Scientist: The target is a metallo-beta-lactamase domain-containing protein from leotiomyceta, and the binder is a 91-residue minibinder.

Target sequence: MATIPVTRLPNTSIAAMKCPPGTKMHILDLGTLQVDESWILRGANASALSNKNPKNKRRDLIDLSALIEYPGVGRTLFETECAENIDVEWGAPLTDIFPRTGYSECQKLPAAIEATGNHISDVKAVIMGHLHLDHAGGLEHFVGTNVPIYTHE

Starting binder: GSDELLKVFLYFLLDNLDKGDITEEQAKDFAQAFLQFQAIKFYKQFNISISDNGSYEEIKESLEKFLKYKSLYDKFPDDFTKEDIEKYLNQ

Here is the predicted structure of the unmutated complex.
């Protein structure tokens, strides 16, 4: 008896977003880092009694943000990702652990926002998961503003 | 935590509802946008992992994370309210 394989269609499996006309979500490509896969896959490379020195593997980690245009509300930014100059902001050993593998001028946060027809000064709230350097670096663009920053303690 | 970003997002919604800066209808729309963003992020990361000769376990974990967020999306139907947000945060 053949079984139907589980569909692997993440975007096509989500119901269409029901939002007022004029609502837009822009996916901002802010570059890539390279990380040990244990940072993105729980339990990767974990040792066992029968395999005490598992081989490590490194993967690209994408840096993405989202800018929400919602009629009648200011712009909302999901994530800020890395600072523009991580060699200065992080330094070694962090840049050895999380080297940047892709970062063009159009991947800088202000430029990515401007490509949508918006300006970083339009942002009225920022939501981030953690105050880790790889998620909070873009906060440099909000220094000296009253923009509320929502993050995990 | 795997759910910390979602909790931060829900605190954003609650704070803005309490201040009167958004309505419950607007909060529902932001929740849908947030969940769709998470799905897109996991989908794009999943495709990168496959291209980099990803293992079966990577594919499985990425799909499980996606399905978790889709399941949460399905929990916030047309009746999404501030009370629903508070119930989720108190789980």
């Amino acid at each position: 008896m053949a079984t139907i394989p589980v569909t692997r269609l993440p975007n096509t499996s989500i119901a269409a977003m029901k939002c007022p006309p004029g609502t837009k979500m822009h996916i901002l490509d802010l570059g890539t880092l390279q990380v040990d896969e244990s940072w993105i896959l729980r339990g990767a490379n974990a040792s066992a009694l029968s395999n005490k020195n598992p081989k490590n593997k490194r993967r690209d980690l994408i840096d993405l943000s989202a800018l929400i245009e919602y009629p009648g509300v200011g712009r909302t930014l999901f994530e800020t990702e890395c600072a523009e100059n991580i060699d200065v902001e992080w330094g070694a050993p962090l840049t050895d652990i999380f080297p940047r593998t892709g970062y063009s001028e159009c991947q800088k946060l202000p430029a990515a926002i401007e490509a949508t027809g918006n300006h970083i000064s339009d942002v009225k709230a920022v939501i981030m998961g953690h105050l880790h350097l790889d998620h909070a670096g873009g906060l440099e663009h909000f220094v000296g503003t009253n923009v509320p920053i929502y993050t995990h303690e | 935590g795997s759910d910390e970003l979602l909790k931060v997002f829900l605190y954003f919604l609650l704070d803005n509802l309490d201040k009167g800066d958004i309505t419950e209808e607007q909060a529902k729309d932001f929740a849908q946008a947030f969940l769709q963003f998470q799905a897109i992020k996991f989908y794009k990361q999943f495709n990168i992992s496959i291209s980099d000769n990803g293992s079966y376990e990577e594919i499985k974990e990425s799909l499980e994370k996606f399905l978790k967020y889709k399941s949460l999306y399905d929990k916030f139907p047309d009746d999404f309210t501030k009370e629903d947000i508070e119930k989720y945060l108190n789980q």

How does it sit?

Colleague: All structures and outcomes here are computed, with each change judged from a predicted interface rather than a measurement. The binder's first helix lies against target I127, M128 and Y150. Its second runs from target Y70 past F78 to the strand bearing R59 and D60, and its third reaches target E37 and L41. Each round is compared with the reference, the best design so far.

Scientist: What does F12S+D29E do?

Colleague: Binder F12 rests on target T76, A125, I127 and Y150, while binder D29 touches target P20 and hydrogen-bonds to Y70. The modelled interface deteriorates sharply, leaving no reliable pose. Losing a large aromatic ring from a mostly nonpolar patch is a plausible cause, though the longer acid could contribute.

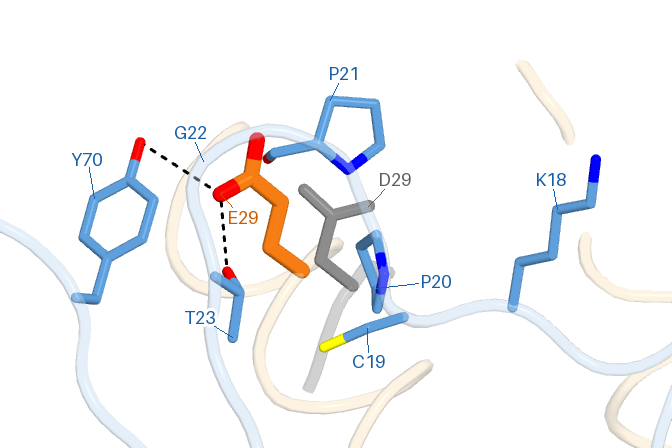
D29E near target P20 and Y70, with the old side chain gray, the new one orange and target residues blue. Dashes in these pictures mark polar contacts in a single prediction; the description keeps to bonds found in a majority of the models.

Scientist: And K19L+K70R?

Colleague: Binder K19 only grazes target Y150, and binder K70 has no consistent partner. Predicted affinity is lower. The leucine settles against target Y150 and the arginine finds no lasting contact, but the binder adopts a different pose. These local contacts don't explain the loss.

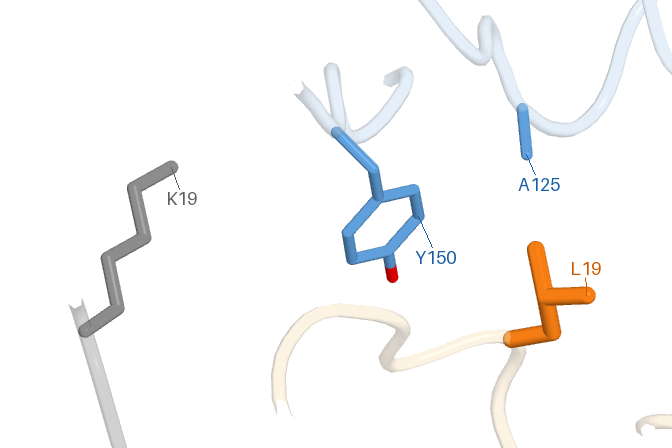
K19L near target A125 and Y150, with the old binder laid onto the new pose.

Scientist: What about V8M+D15W?

Colleague: Binder V8 sits against target Y150, T151 and H152, and binder D15 both touches and hydrogen-bonds to that tyrosine. The pair is expected to hurt. Methionine keeps valine's partners, while tryptophan leans on target Y150 without the hydrogen bond. Contacts also shift farther away, so the missing bond or the added bulk could be responsible.

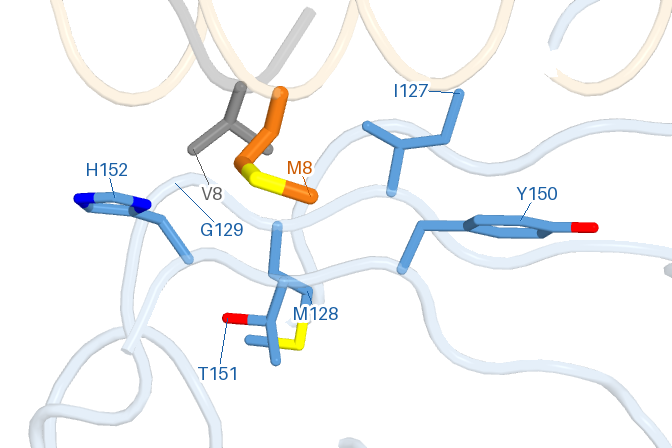
V8M beside target Y150, T151 and H152.

Scientist: How does F34K fare?

Colleague: Binder F34 lies against target F78. With lysine, the design is a far poorer predicted binder and has no dependable pose. Replacing aromatic packing with a charge in nonpolar surroundings is probably costly, and may disturb the binder's own fold too.

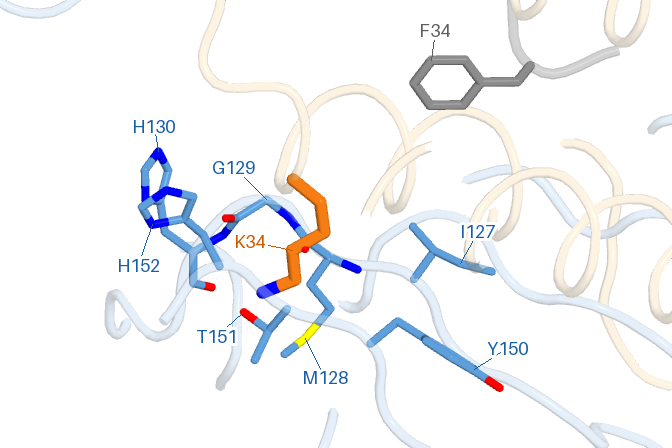
F34K, with the variant laid onto the earlier design's pose and target I127 to H130 and Y150 to H152 drawn.

Scientist: What happens with D52I?

Colleague: Binder D52 forms a salt bridge with target R59 and a backbone hydrogen bond to target K57. The variant is predicted to bind more weakly. Isoleucine loses both and merely brushes target D60, suggesting that this charged stretch suits a side chain capable of hydrogen bonding.

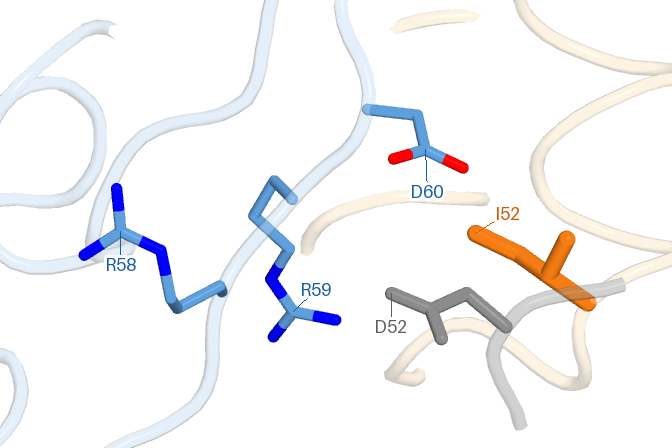
D52I beside target R58, R59 and D60.

Scientist: And F30V+N53A?

Colleague: Binder F30 spans target I68, Y70 and V73, while binder N53 hardly reaches target K57 and R59. The modelled interface deteriorates. Valine retains only target Y70, alanine stays peripheral, and binder N16 loses its hydrogen bond to target Y150. Reduced coverage of the nonpolar patch seems the likelier cause, though the swaps aren't separated.

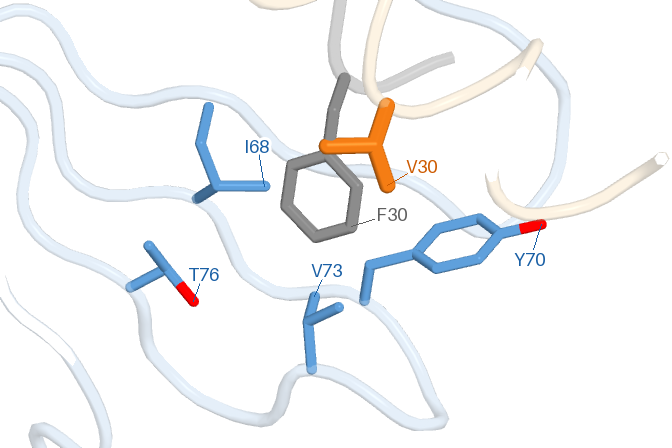
F30V near target I68, Y70 and V73.

Scientist: What comes of L5F+A33L?

Colleague: Binder L5 contacts target M128 and G129, and binder A33 makes only glancing contact with target M25, I68 and F78. Predicted affinity is higher, so this becomes the reference. Phenylalanine extends to target E79 and I127, leucine meets target M17, C19 and I68, and binder K41 gains a salt bridge to target E79. The larger side chains probably fill spare room, but neither can take the credit alone.

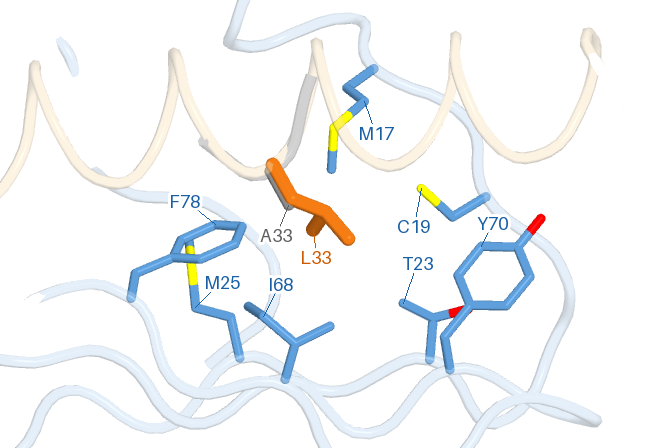
A33L among target M17, C19, M25 and I68.

Scientist: What does D52Q do on that background?

Colleague: Here binder D52 makes a backbone hydrogen bond to target R59 and sits near target D60, a like charge. The modelled interface improves, and the swap joins the reference. Glutamine lies against both residues and hydrogen-bonds to the side chain and backbone of target D60, while binder S55 gains a hydrogen bond to target E37. Isoleucine also removed the charge, so the benefit likely comes from relieving repulsion while still offering polar bonds.

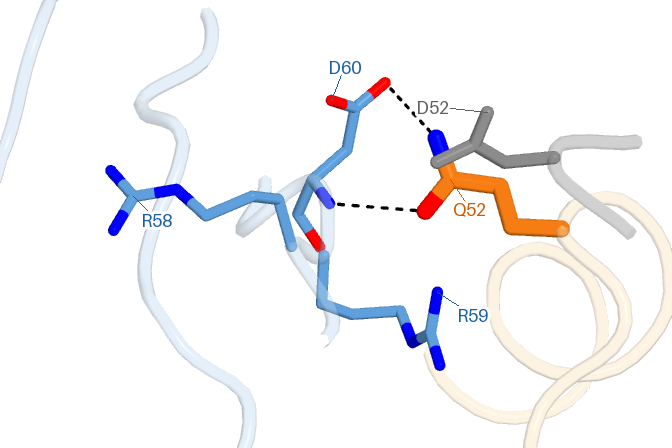
D52Q beside target R59 and D60.

Scientist: And E61F?

Colleague: Binder E61 now scarcely touches target I40 and L41. Predicted affinity is about the same, and the reference stays. The ring does rest on target L41, but a nonpolar contact at this edge apparently adds little.

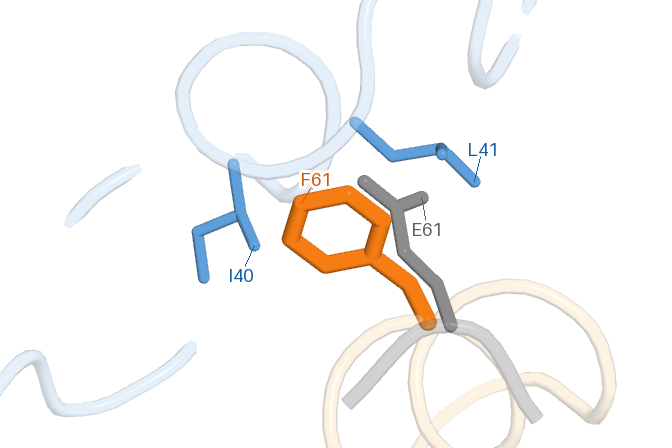
E61F near target I40 and L41.

Scientist: How about F12W?

Colleague: In the reference, binder F12 contacts target I127 and Y150. The modelled interface is no better or worse, so phenylalanine stays. Tryptophan also reaches target T76, but the hydrogen bond from binder N16 to target Y150 and the salt bridge from binder K41 to target E79 disappear. The gains and losses may cancel.

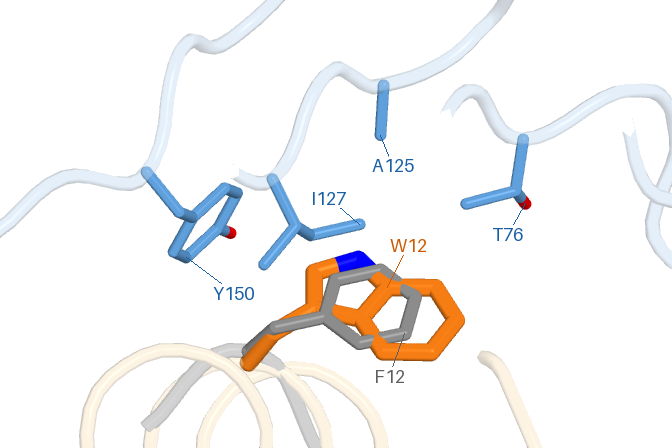
F12W among target T76, I127 and Y150.

Scientist: What about F5M+Y11N?

Colleague: Binder F5 covers target E79, I127, M128 and G129, while binder Y11 just skims target Y150. The design is predicted to bind about as tightly, and the reference stands. Methionine keeps all those partners except target G129, and asparagine remains marginal. Neither aromatic ring seems essential.

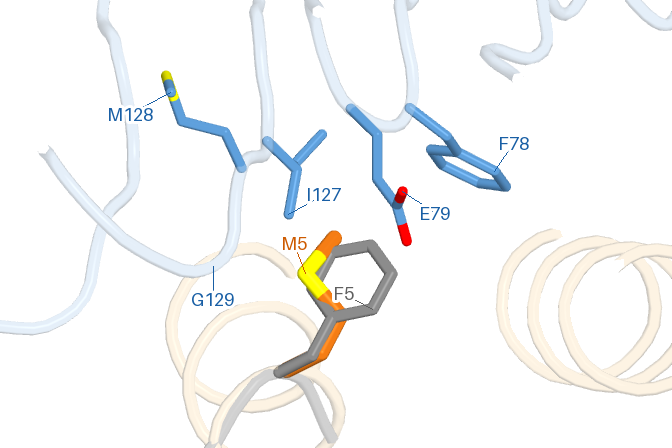
F5M near target E79, I127 and M128.

Scientist: And D15E?

Colleague: Binder D15 sits against target Y150 and hydrogen-bonds to it. The swap is expected neither to help nor to hurt, and isn't kept. Glutamate preserves both interactions, although binder K41 loses its salt bridge to target E79. Either acid seems able to serve the tyrosine.

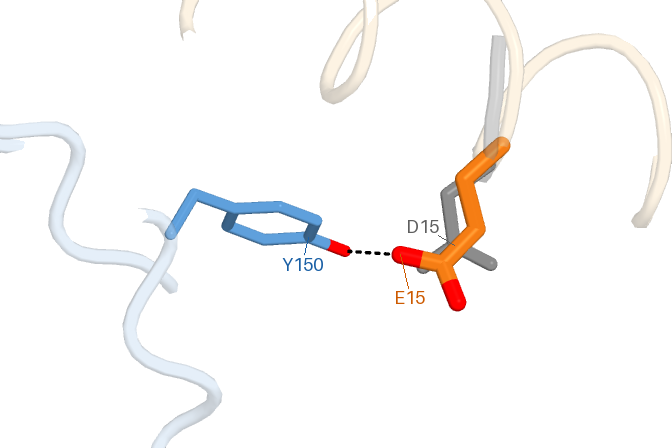
D15E beside target Y150.

Scientist: How does F34L+E58Q come out?

Colleague: Binder F34 rests on target F78, and binder E58 forms a salt bridge with target R59 while lying near the like charge of target E37. This is a poorer predicted binder. Leucine still meets target F78, and glutamine touches target L41 and hydrogen-bonds to R59. The salt bridge goes, as does the bond from binder S55 to target E37. Either those losses or the missing ring could account for the decline.

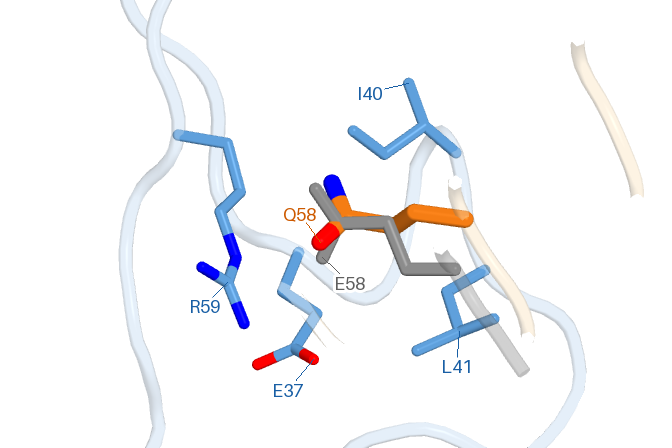
E58Q among target E37, L41 and R59.

Scientist: And F5N+E58Y?

Colleague: Binder F5 lies on the patch around target I127 and M128, and binder E58 pairs with target R59. Predicted affinity hardly moves, leaving the reference in place. Asparagine trades the packing for a hydrogen bond to the backbone of target H130, and tyrosine leans on target I40. The salt bridge thus looks dispensable here, which points tentatively to F34L in the previous round, though compensation between swaps is possible.

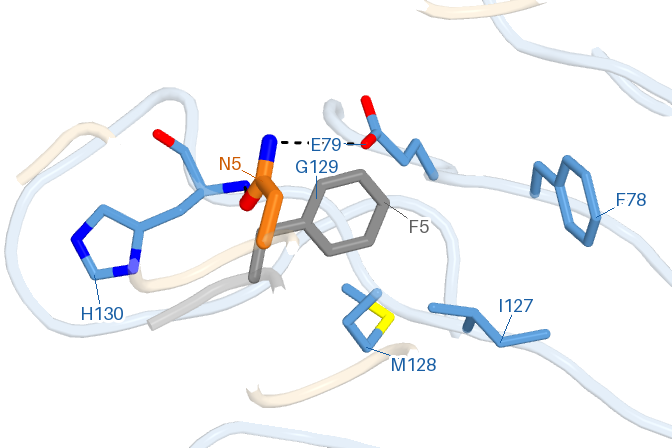
F5N near target I127, M128 and H130.

Scientist: What does F5L+L33V do?

Colleague: Binder F5 contacts target E79 and I127 to G129, and binder L33 contacts target M17, M25 and I68. The modelled interface holds level, and the reference is retained. Leucine keeps phenylalanine's partners, while valine exchanges target M17 for P20. Since restoring the original leucine costs nothing evident here, the earlier gain may owe more to outgrowing alanine at binder position 33.

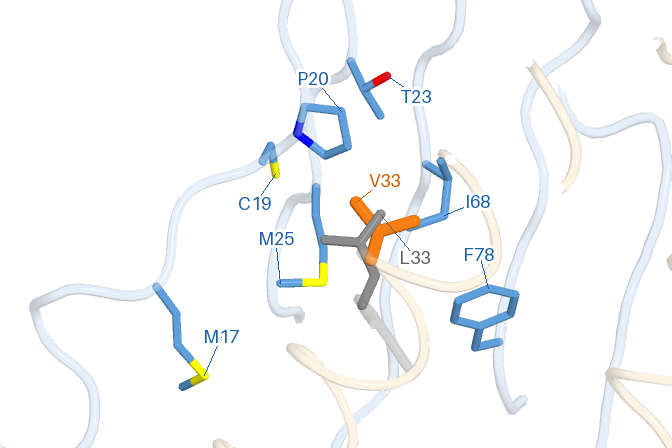
L33V near target M17, P20, M25 and I68.

Scientist: And Q32M?

Colleague: Binder Q32 makes only faint contact with target M17. Predicted binding is essentially unchanged, so glutamine stays. The methionines pack together, and binder F66 picks up target L9, but these additions seem too peripheral to matter.

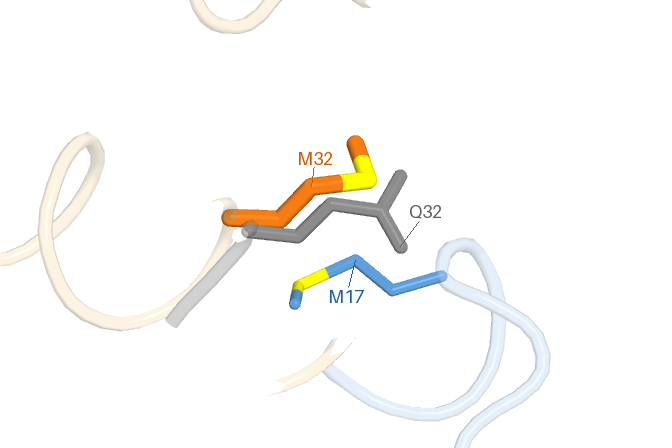
Q32M beside target M17.

Scientist: Which design is best overall?

Colleague: The one carrying L5F+A33L+D52Q. It is a far better predicted binder than the start, and its interface is modelled with confidence.

Final binder: GSDEFLKVFLYFLLDNLDKGDITEEQAKDFAQLFLQFQAIKFYKQFNISISQNGSYEEIKESLEKFLKYKSLYDKFPDDFTKEDIEKYLNQ

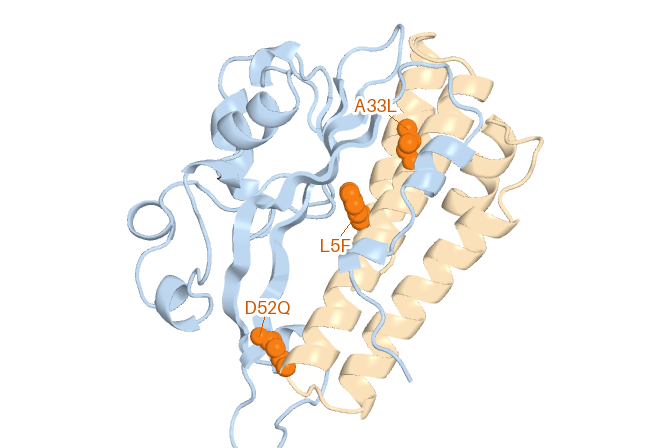
The final complex, with the target pale blue, the binder pale orange and side chains that differ from the start as orange spheres.

Scientist: So what does this target want from a binder?

Colleague: The predictions favor broad nonpolar packing bordered by hydrogen bonds. That means binder F34 against target F78, F30 over target I68, Y70 and V73, and phenylalanine or tryptophan at binder position 12 against target I127 and Y150. The evidence for binder positions 12 and 30 rests partly or wholly on paired swaps. Binder F37 also packs widely around target L64 and F78, but is never varied. Leucine or valine appears to suit binder position 33, beside target M25 and I68, while position 5 accepts varied side chains.

At the polar contacts, the predictions favor glutamine at binder position 52, facing target D60, and accept either acid at position 15, facing target Y150. They argue against lysine at binder position 34, against isoleucine or a like charge at 52, and more tentatively against shrinking the central aromatic residues. Extra nonpolar contact at binder positions 32 and 61 brings no predicted gain.